Target, an IPT/TIG domain-containing protein from Acidobacteriota: MRSSLMAALALAVGASSLACAQAPMPRMVAVEPAAGKVGDILTVTGENLEKTHVAELFLTDGKNDLKVPITEQGATTLKFRIPPNAKPGRFALMILTAGKDPKYIEQPVKVTVQSPEAKTEQPKPEQPKAEETKPPAAPTP

Starting antibody Fv, each chain numbered sequentially: VH: QVQLVQSGAEVKKPGASVKVSCKAFGYTFTLYKIHWVRQAPGQGLEWVGWINTAFGRTNYAQKFQGRVTMTRDTSISTAYMELSRLRSDDTAVYYCARRKIGRRYLDIWGQGTMVTVSS VL: DIQMTQSPSSVSASVGDRVTIACRASESVDNYLNWYQQRPGKAPQLLIYAASTLHSGVPSRFSGSGSGTDFTLTINSLQPEDFATYYCQQSYSSYLTFGGGTKLEIK

This is the structural model for those sequences.
Amino acid sequence: MRSSLMAALALAVGASSLACAQAPMPRMVAVEPAAGKVGDILTVTGENLEKTHVAELFLTDGKNDLKVPITEQGATTLKFRIPPNAKPGRFALMILTAGKDPKYIEQPVKVTVQSPEAKTEQPKPEQPKAEETKPPAAPTP
Amino acid sequence: QVQLVQSGAEVKKPGASVKVSCKAFGYTFTLYKIHWVRQAPGQGLEWVGWINTAFGRTNYAQKFQGRVTMTRDTSISTAYMELSRLRSDDTAVYYCARRKIGRRYLDIWGQGTMVTVSS
Amino acid sequence: DIQMTQSPSSVSASVGDRVTIACRASESVDNYLNWYQQRPGKAPQLLIYAASTLHSGVPSRFSGSGSGTDFTLTINSLQPEDFATYYCQQSYSSYLTFGGGTKLEIK
């Protein structure tokens, strides 16, 4: 039991020192809203998100890495805009850390980029009544 | 002194495989994708694919899917492209080029590796 | 895949001339269009990115313009070192594609 006392003191000091002395790790916890269209501003919550820790932010689907503009940035909150060239889909947030040894860190936070609504490039007839008004086809399979 | 240095020329028979290396100098390797681009003699540039050096993810042109494998070794800052089931129309200079993650251009190119496929 | 079409395939011009090279994409690539110069026996070098932004160290006689599907590279006072082949390349898609190239021959 005497060696456990020394081990307990060492663990307590070591755990506190490591937690305080280690590199400040950016961590994203949530994004709200979790979905948006091009041009929308989304808010990320987490820790160590200030610009001394997070240099750049990306939406990634594993093939495409799209840098997003950060519009507001603080230690526990960060806002970004969905840029014009974002395609609809589900993406992870990925950060580039700031400092002398920058790293990409994919965060466990997902964003859904939604399609634009009511995109009418040319006058196209809408046919929502075809599905509702096909009584002869529906009753006779 | 940022540069990409590729392995030497290769002569292969049809049906064989080739593995070309691309070693990075003077920059942080894991901040860039490595693209591979080939050029048949007297012809234009053809994109083969890329590897994300940070995560090892790859993306291949449709034409090469099933025949190309891209890998990397971050401990020696080196990317590799292996092309299998070689045929005579794979004869080309193969370039590696870097693209910073989040950017959309190839700013530094290797010197090229001539791969000749002949019986 | 997005097809990139360059024209002309070759051009002969004199030192001091203004040369234009066209590049057309089969669908919009926004401004994600790059230009590369390849001198004989050398690797390609980046000239212009994002349609119109000159890469570091590129002389101001080079300029790029366009957006969407139609793009132009212009050399405003051709120099002897500009003898090369020029390629456009779209980076809008995750599958990059190059134009067929334009060979510039100096008379």

All structures and effects here are computed by prediction, not measured.

Problem: What happens with VH K33R (CDR-H1) and VL Y92M (CDR-L3)?

Solution: Predicted affinity decreases, so the starting design remains the incumbent. VH K33 forms a salt bridge with target D65 and a hydrogen bond to the target K63 backbone, while VL Y92 rests against target K87. Arginine keeps the charge but may not fit lysine's geometry. The variant cannot be placed reliably, however, and either change could be responsible.

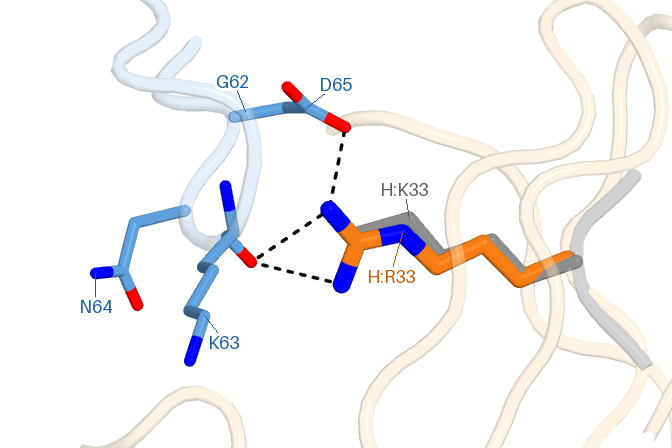
VH K33R, with the old side chain gray, the new one orange, and target G62, K63, N64 and D65 blue. Dashes in these pictures mark polar contacts in a single prediction; the text counts only contacts that most of the models share.

Problem: How do VH R104N (CDR-H3) and VL S94D (CDR-L3) fare?

Solution: They are predicted to stabilize the complex, and both are kept. VH R104 only grazes target L66 and N85, and asparagine makes no lasting contact. VL S94 brushes target N64, whereas aspartate, in a shifted pose, hydrogen-bonds to it and lies against target K63. An acid plausibly suits that lysine's surroundings, though neither change is tested alone.

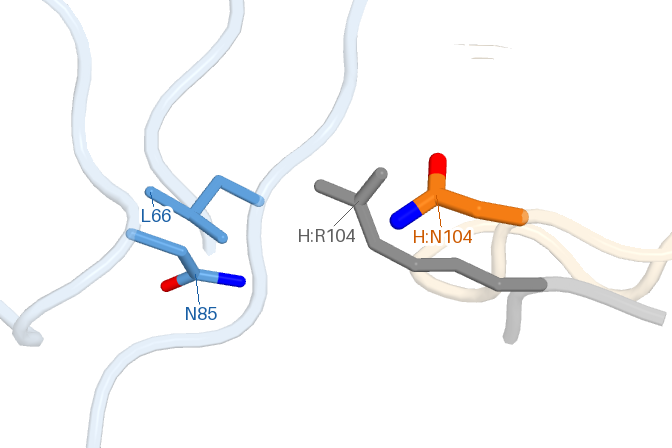
VH R104N with target L66 and N85.

Problem: What follows from VH N59Q (CDR-H2) plus VL Y92E?

Solution: The variant is expected to be a weaker binder and is dropped. Either amide at VH 59 sits against target K63. VL E92 gains a salt bridge to target K87, replacing tyrosine's packing and backbone hydrogen bond. The pose also moves, and VL D94 loses its bond to target N64. The new charge pair apparently fails to repay these losses.

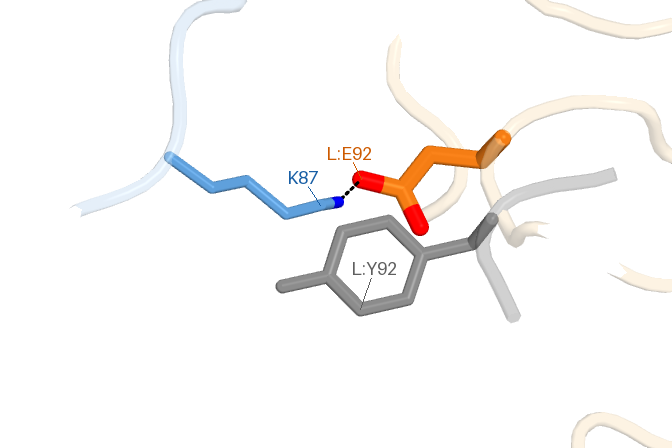
VL Y92E with target K87.

Problem: What is the effect of VH A54S (CDR-H2) with VH R99Q (CDR-H3)?

Solution: Predicted affinity increases, and both join the incumbent. VH 54 skims target Y104 before and after, while glutamine gives up arginine's faint contact with target K63. The pose shifts, costing VH R57 its salt bridge with target E106. These contacts do not explain the gain, although less positive charge near target K63 might help.

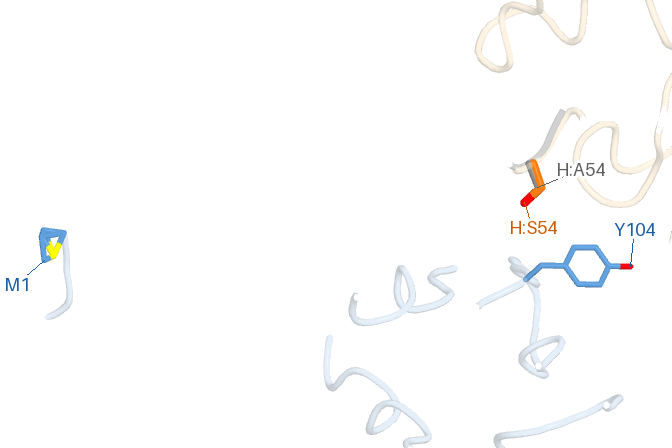
VH A54S with target M1 and Y104.

Problem: What does VH L31R (CDR-H1) do by itself?

Solution: It is predicted to destabilize the complex greatly, so leucine stays. VH L31 nestles against target P102 and Y104, and with arginine no dependable pose emerges. Those two rings probably favor a compact hydrophobic partner over a long, charged one.

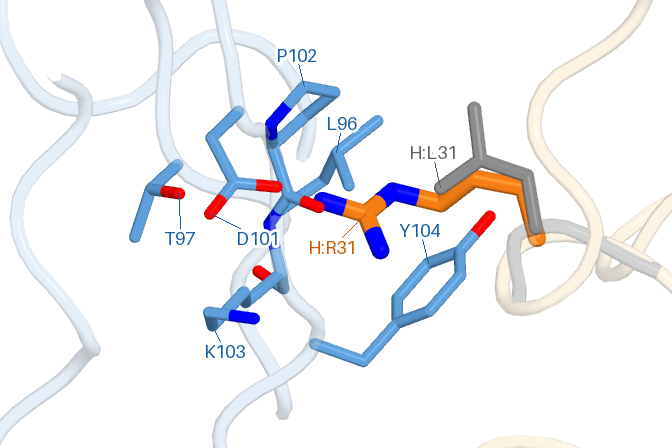
VH L31R laid onto the earlier pose, with target L96, P102 and Y104.

Problem: How does the design respond to VH I101V and G102M, both in CDR-H3?

Solution: Predicted affinity decreases sharply, and the incumbent stands. VH I101 presses against target D65 and Y104, and VH G102 lightly touches target F58, D65 and K67. The variant has no trustworthy placement. Valine may leave a gap, or methionine may crowd a loop that relies on glycine's small size and flexibility.

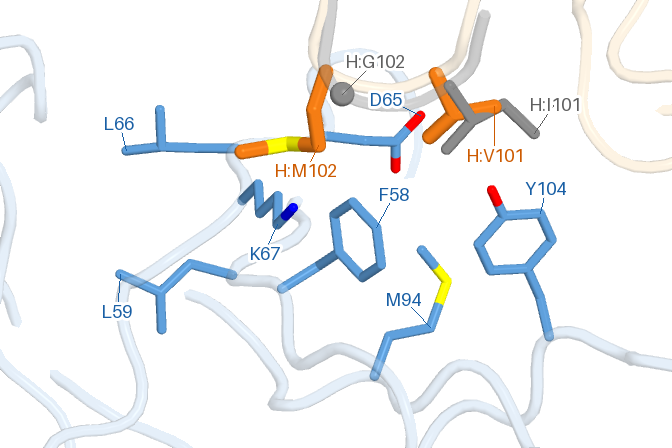
VH I101V and G102M laid onto the earlier pose, with target F58, D65, K67 and Y104.

Problem: What about VH G102K together with VL Y92W?

Solution: This pair is predicted to be very harmful and is discarded. In the incumbent, VL Y92 meets target K87 through packing and a backbone hydrogen bond; the variant's contacts are uncertain. Lysine at VH 102 would bring bulk and positive charge near target K67. Since the trial with uncharged methionine also suffers, losing glycine is a plausible shared cause, though neither trial isolates it.

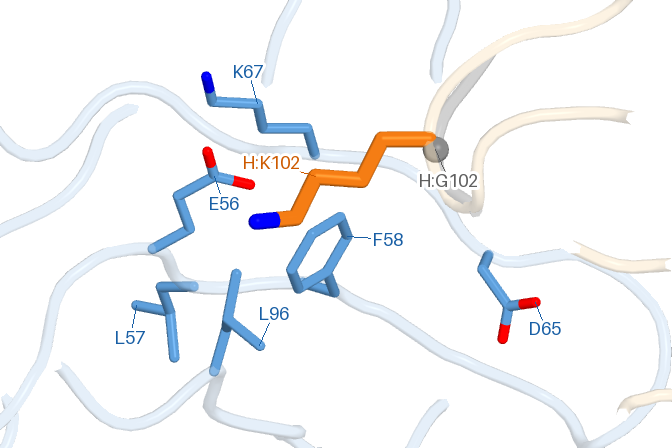
VH G102K laid onto the earlier pose, with target F58, D65 and K67.

Problem: How does VH W50I (CDR-H2) compare with the incumbent?

Solution: It is expected to reduce affinity, so tryptophan is retained. VH W50 lies against target K63, whereas isoleucine holds no consistent contact and the pose moves. Easing a like-charge approach between VH R103 and target K67 does not compensate. The broad indole likely gives target K63 a platform that isoleucine is too small to supply.

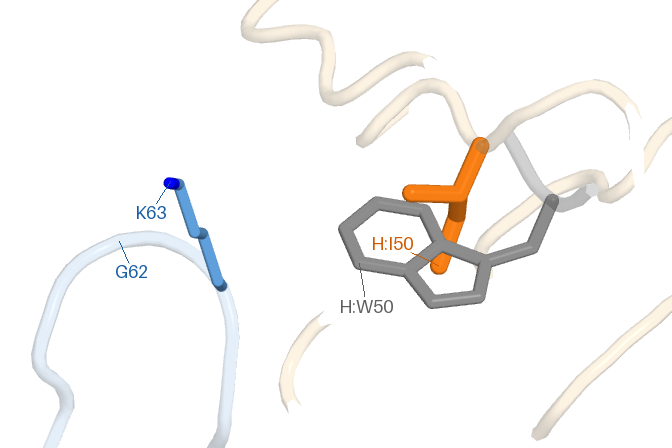
VH W50I with target G62 and K63.

Problem: What results from VH L31Y with VH F55Y (CDR-H2)?

Solution: The variant is expected to be a much weaker binder and is set aside. VH F55 contacts target M94 and Y104, sharing the latter with VH L31. With both tyrosines, no convincing pose is found. Extra bulk at VH 31 or a hydroxyl at VH 55 could disturb this largely nonpolar patch.

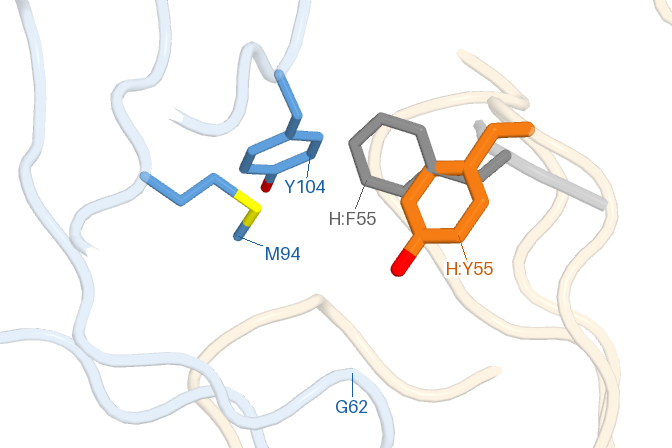
VH F55Y laid onto the earlier pose, with target G62, M94 and Y104.

Problem: Where do VH L31H and VH R57V (CDR-H2) lead?

Solution: Predicted affinity decreases steeply, and neither is adopted. VH R57 leans on target G62 and hydrogen-bonds to its backbone, despite the like charge of target K63 nearby. Valine's side chain cannot make that bond, and polar histidine may replace leucine poorly against target P102 and Y104. Without a reliable pose, both explanations are tentative.

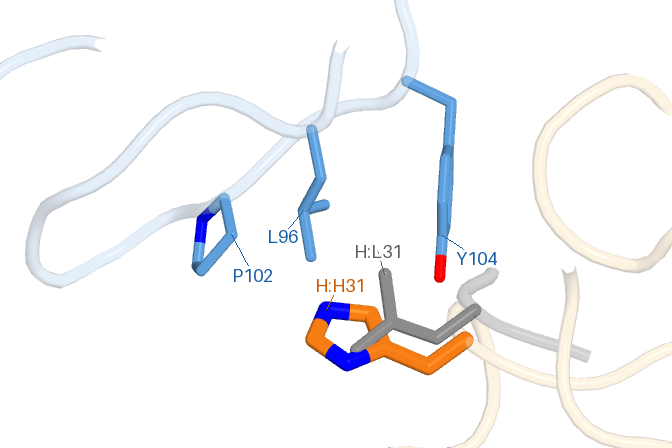
VH L31H with target L96, P102 and Y104.

Problem: What comes of pairing VH R57L with VL Y92W?

Solution: The pair is predicted to destabilize the complex, leaving the incumbent in place. VL W92 preserves tyrosine's contacts with target K87, and VL D94 gains packing against target K63. VH L57 escapes the charge repulsion but loses the hydrogen bond and scarcely reaches target G62. That loss seems the likelier cause, although tryptophan may contribute.

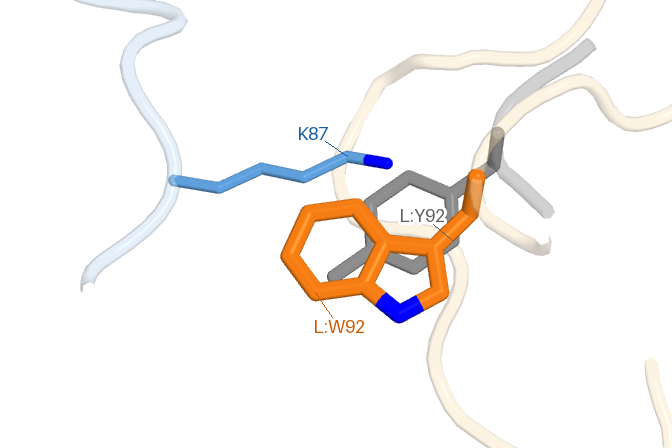
VL Y92W with target K87.

Problem: How do VH K33R and VH S54A perform together?

Solution: They are expected to reduce affinity greatly and are rejected. VH S54 only brushes target Y104, whereas VH K33 bonds to target K63 and D65. The variant has no credible pose, as in the first trial with K33R. Because earlier incumbents dock with alanine at VH 54, suspicion falls on arginine's larger head group.

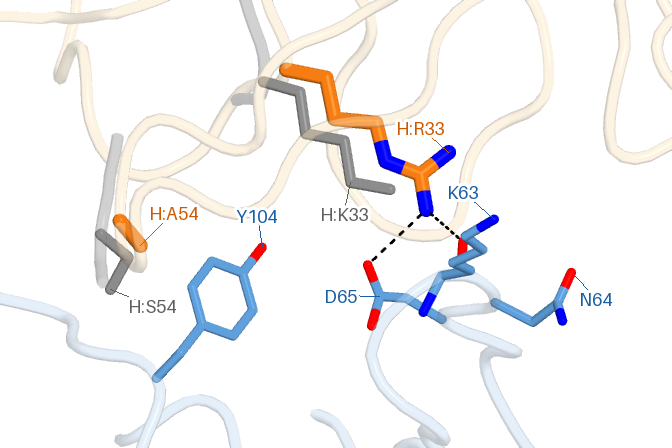
VH K33R and S54A laid onto the earlier pose, with target K63, N64, D65 and Y104.

Problem: What does the charge reversal VH R103E (CDR-H3) do?

Solution: It is expected to enhance affinity and is carried forward. VH R103 sits near target K67, positive beside positive. Glutamate forms no persistent contact, so the benefit probably comes from relieving repulsion rather than adding a bond.

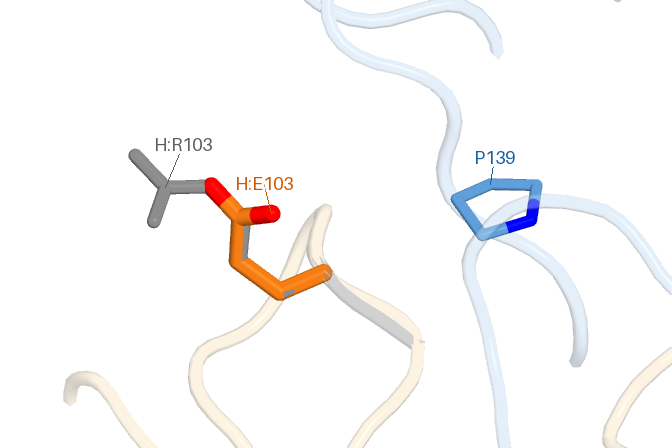
VH R103E with target P139, the old binder laid onto the new pose.

Problem: What happens with VH K33F and VH I101W?

Solution: These changes are predicted to be very harmful, and the incumbent holds. Phenylalanine cannot reproduce lysine's bonds to target K63 and D65, and tryptophan may overfill isoleucine's place against target D65 and Y104. The variant's placement is too uncertain to separate these explanations.

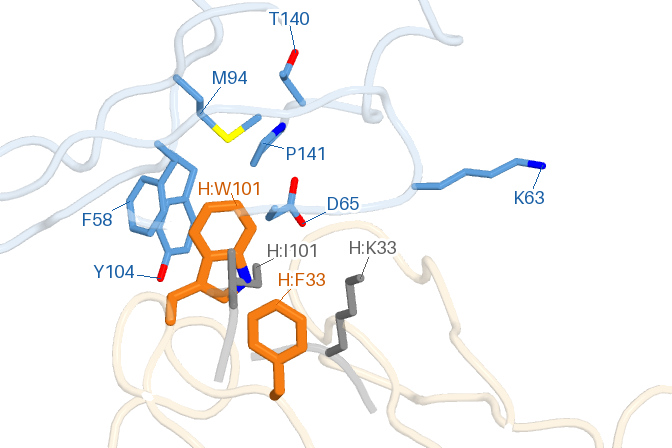
VH I101W and K33F with target F58, K63, D65, M94 and Y104.

The best design overall carries VH A54S, R99Q, R103E and R104N, plus VL S94D: VH: QVQLVQSGAEVKKPGASVKVSCKAFGYTFTLYKIHWVRQAPGQGLEWVGWINTSFGRTNYAQKFQGRVTMTRDTSISTAYMELSRLRSDDTAVYYCARQKIGENYLDIWGQGTMVTVSS VL: DIQMTQSPSSVSASVGDRVTIACRASESVDNYLNWYQQRPGKAPQLLIYAASTLHSGVPSRFSGSGSGTDFTLTINSLQPEDFATYYCQQSYSDYLTFGGGTKLEIK

It is expected to be a much stronger binder than the starting design, with moderate confidence in its modelled interface.

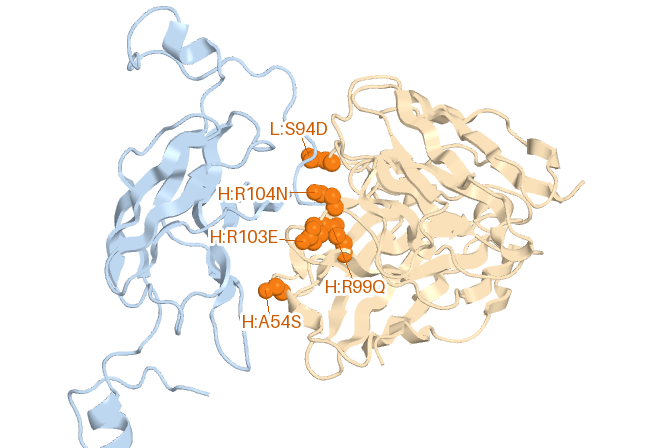
The final complex, with the target pale blue, the binder pale orange, and side chains differing from the start as orange spheres.

For this target, the predictions favor nonpolar side chains around target Y104: leucine at VH 31, phenylalanine at VH 55 and isoleucine at VH 101. Along target G62 to D65, they favor lysine at VH 33 for its salt bridge and hydrogen bond, tryptophan at VH 50 for packing, and arginine at VH 57 and aspartate at VL 94 for hydrogen bonds. VL Y32, untested here, bonds to the target N85 backbone. Several of these preferences rest on paired changes; only VH 31, 50 and 103 are tested alone.

The predictions also favor less positive charge in CDR-H3, near target K63 and K67, since every accepted trial removes an arginine there. They argue against charged or aromatic replacements for VH L31, a smaller residue for VH W50 and, less directly, replacing VH K33, VH G102 or VL Y92.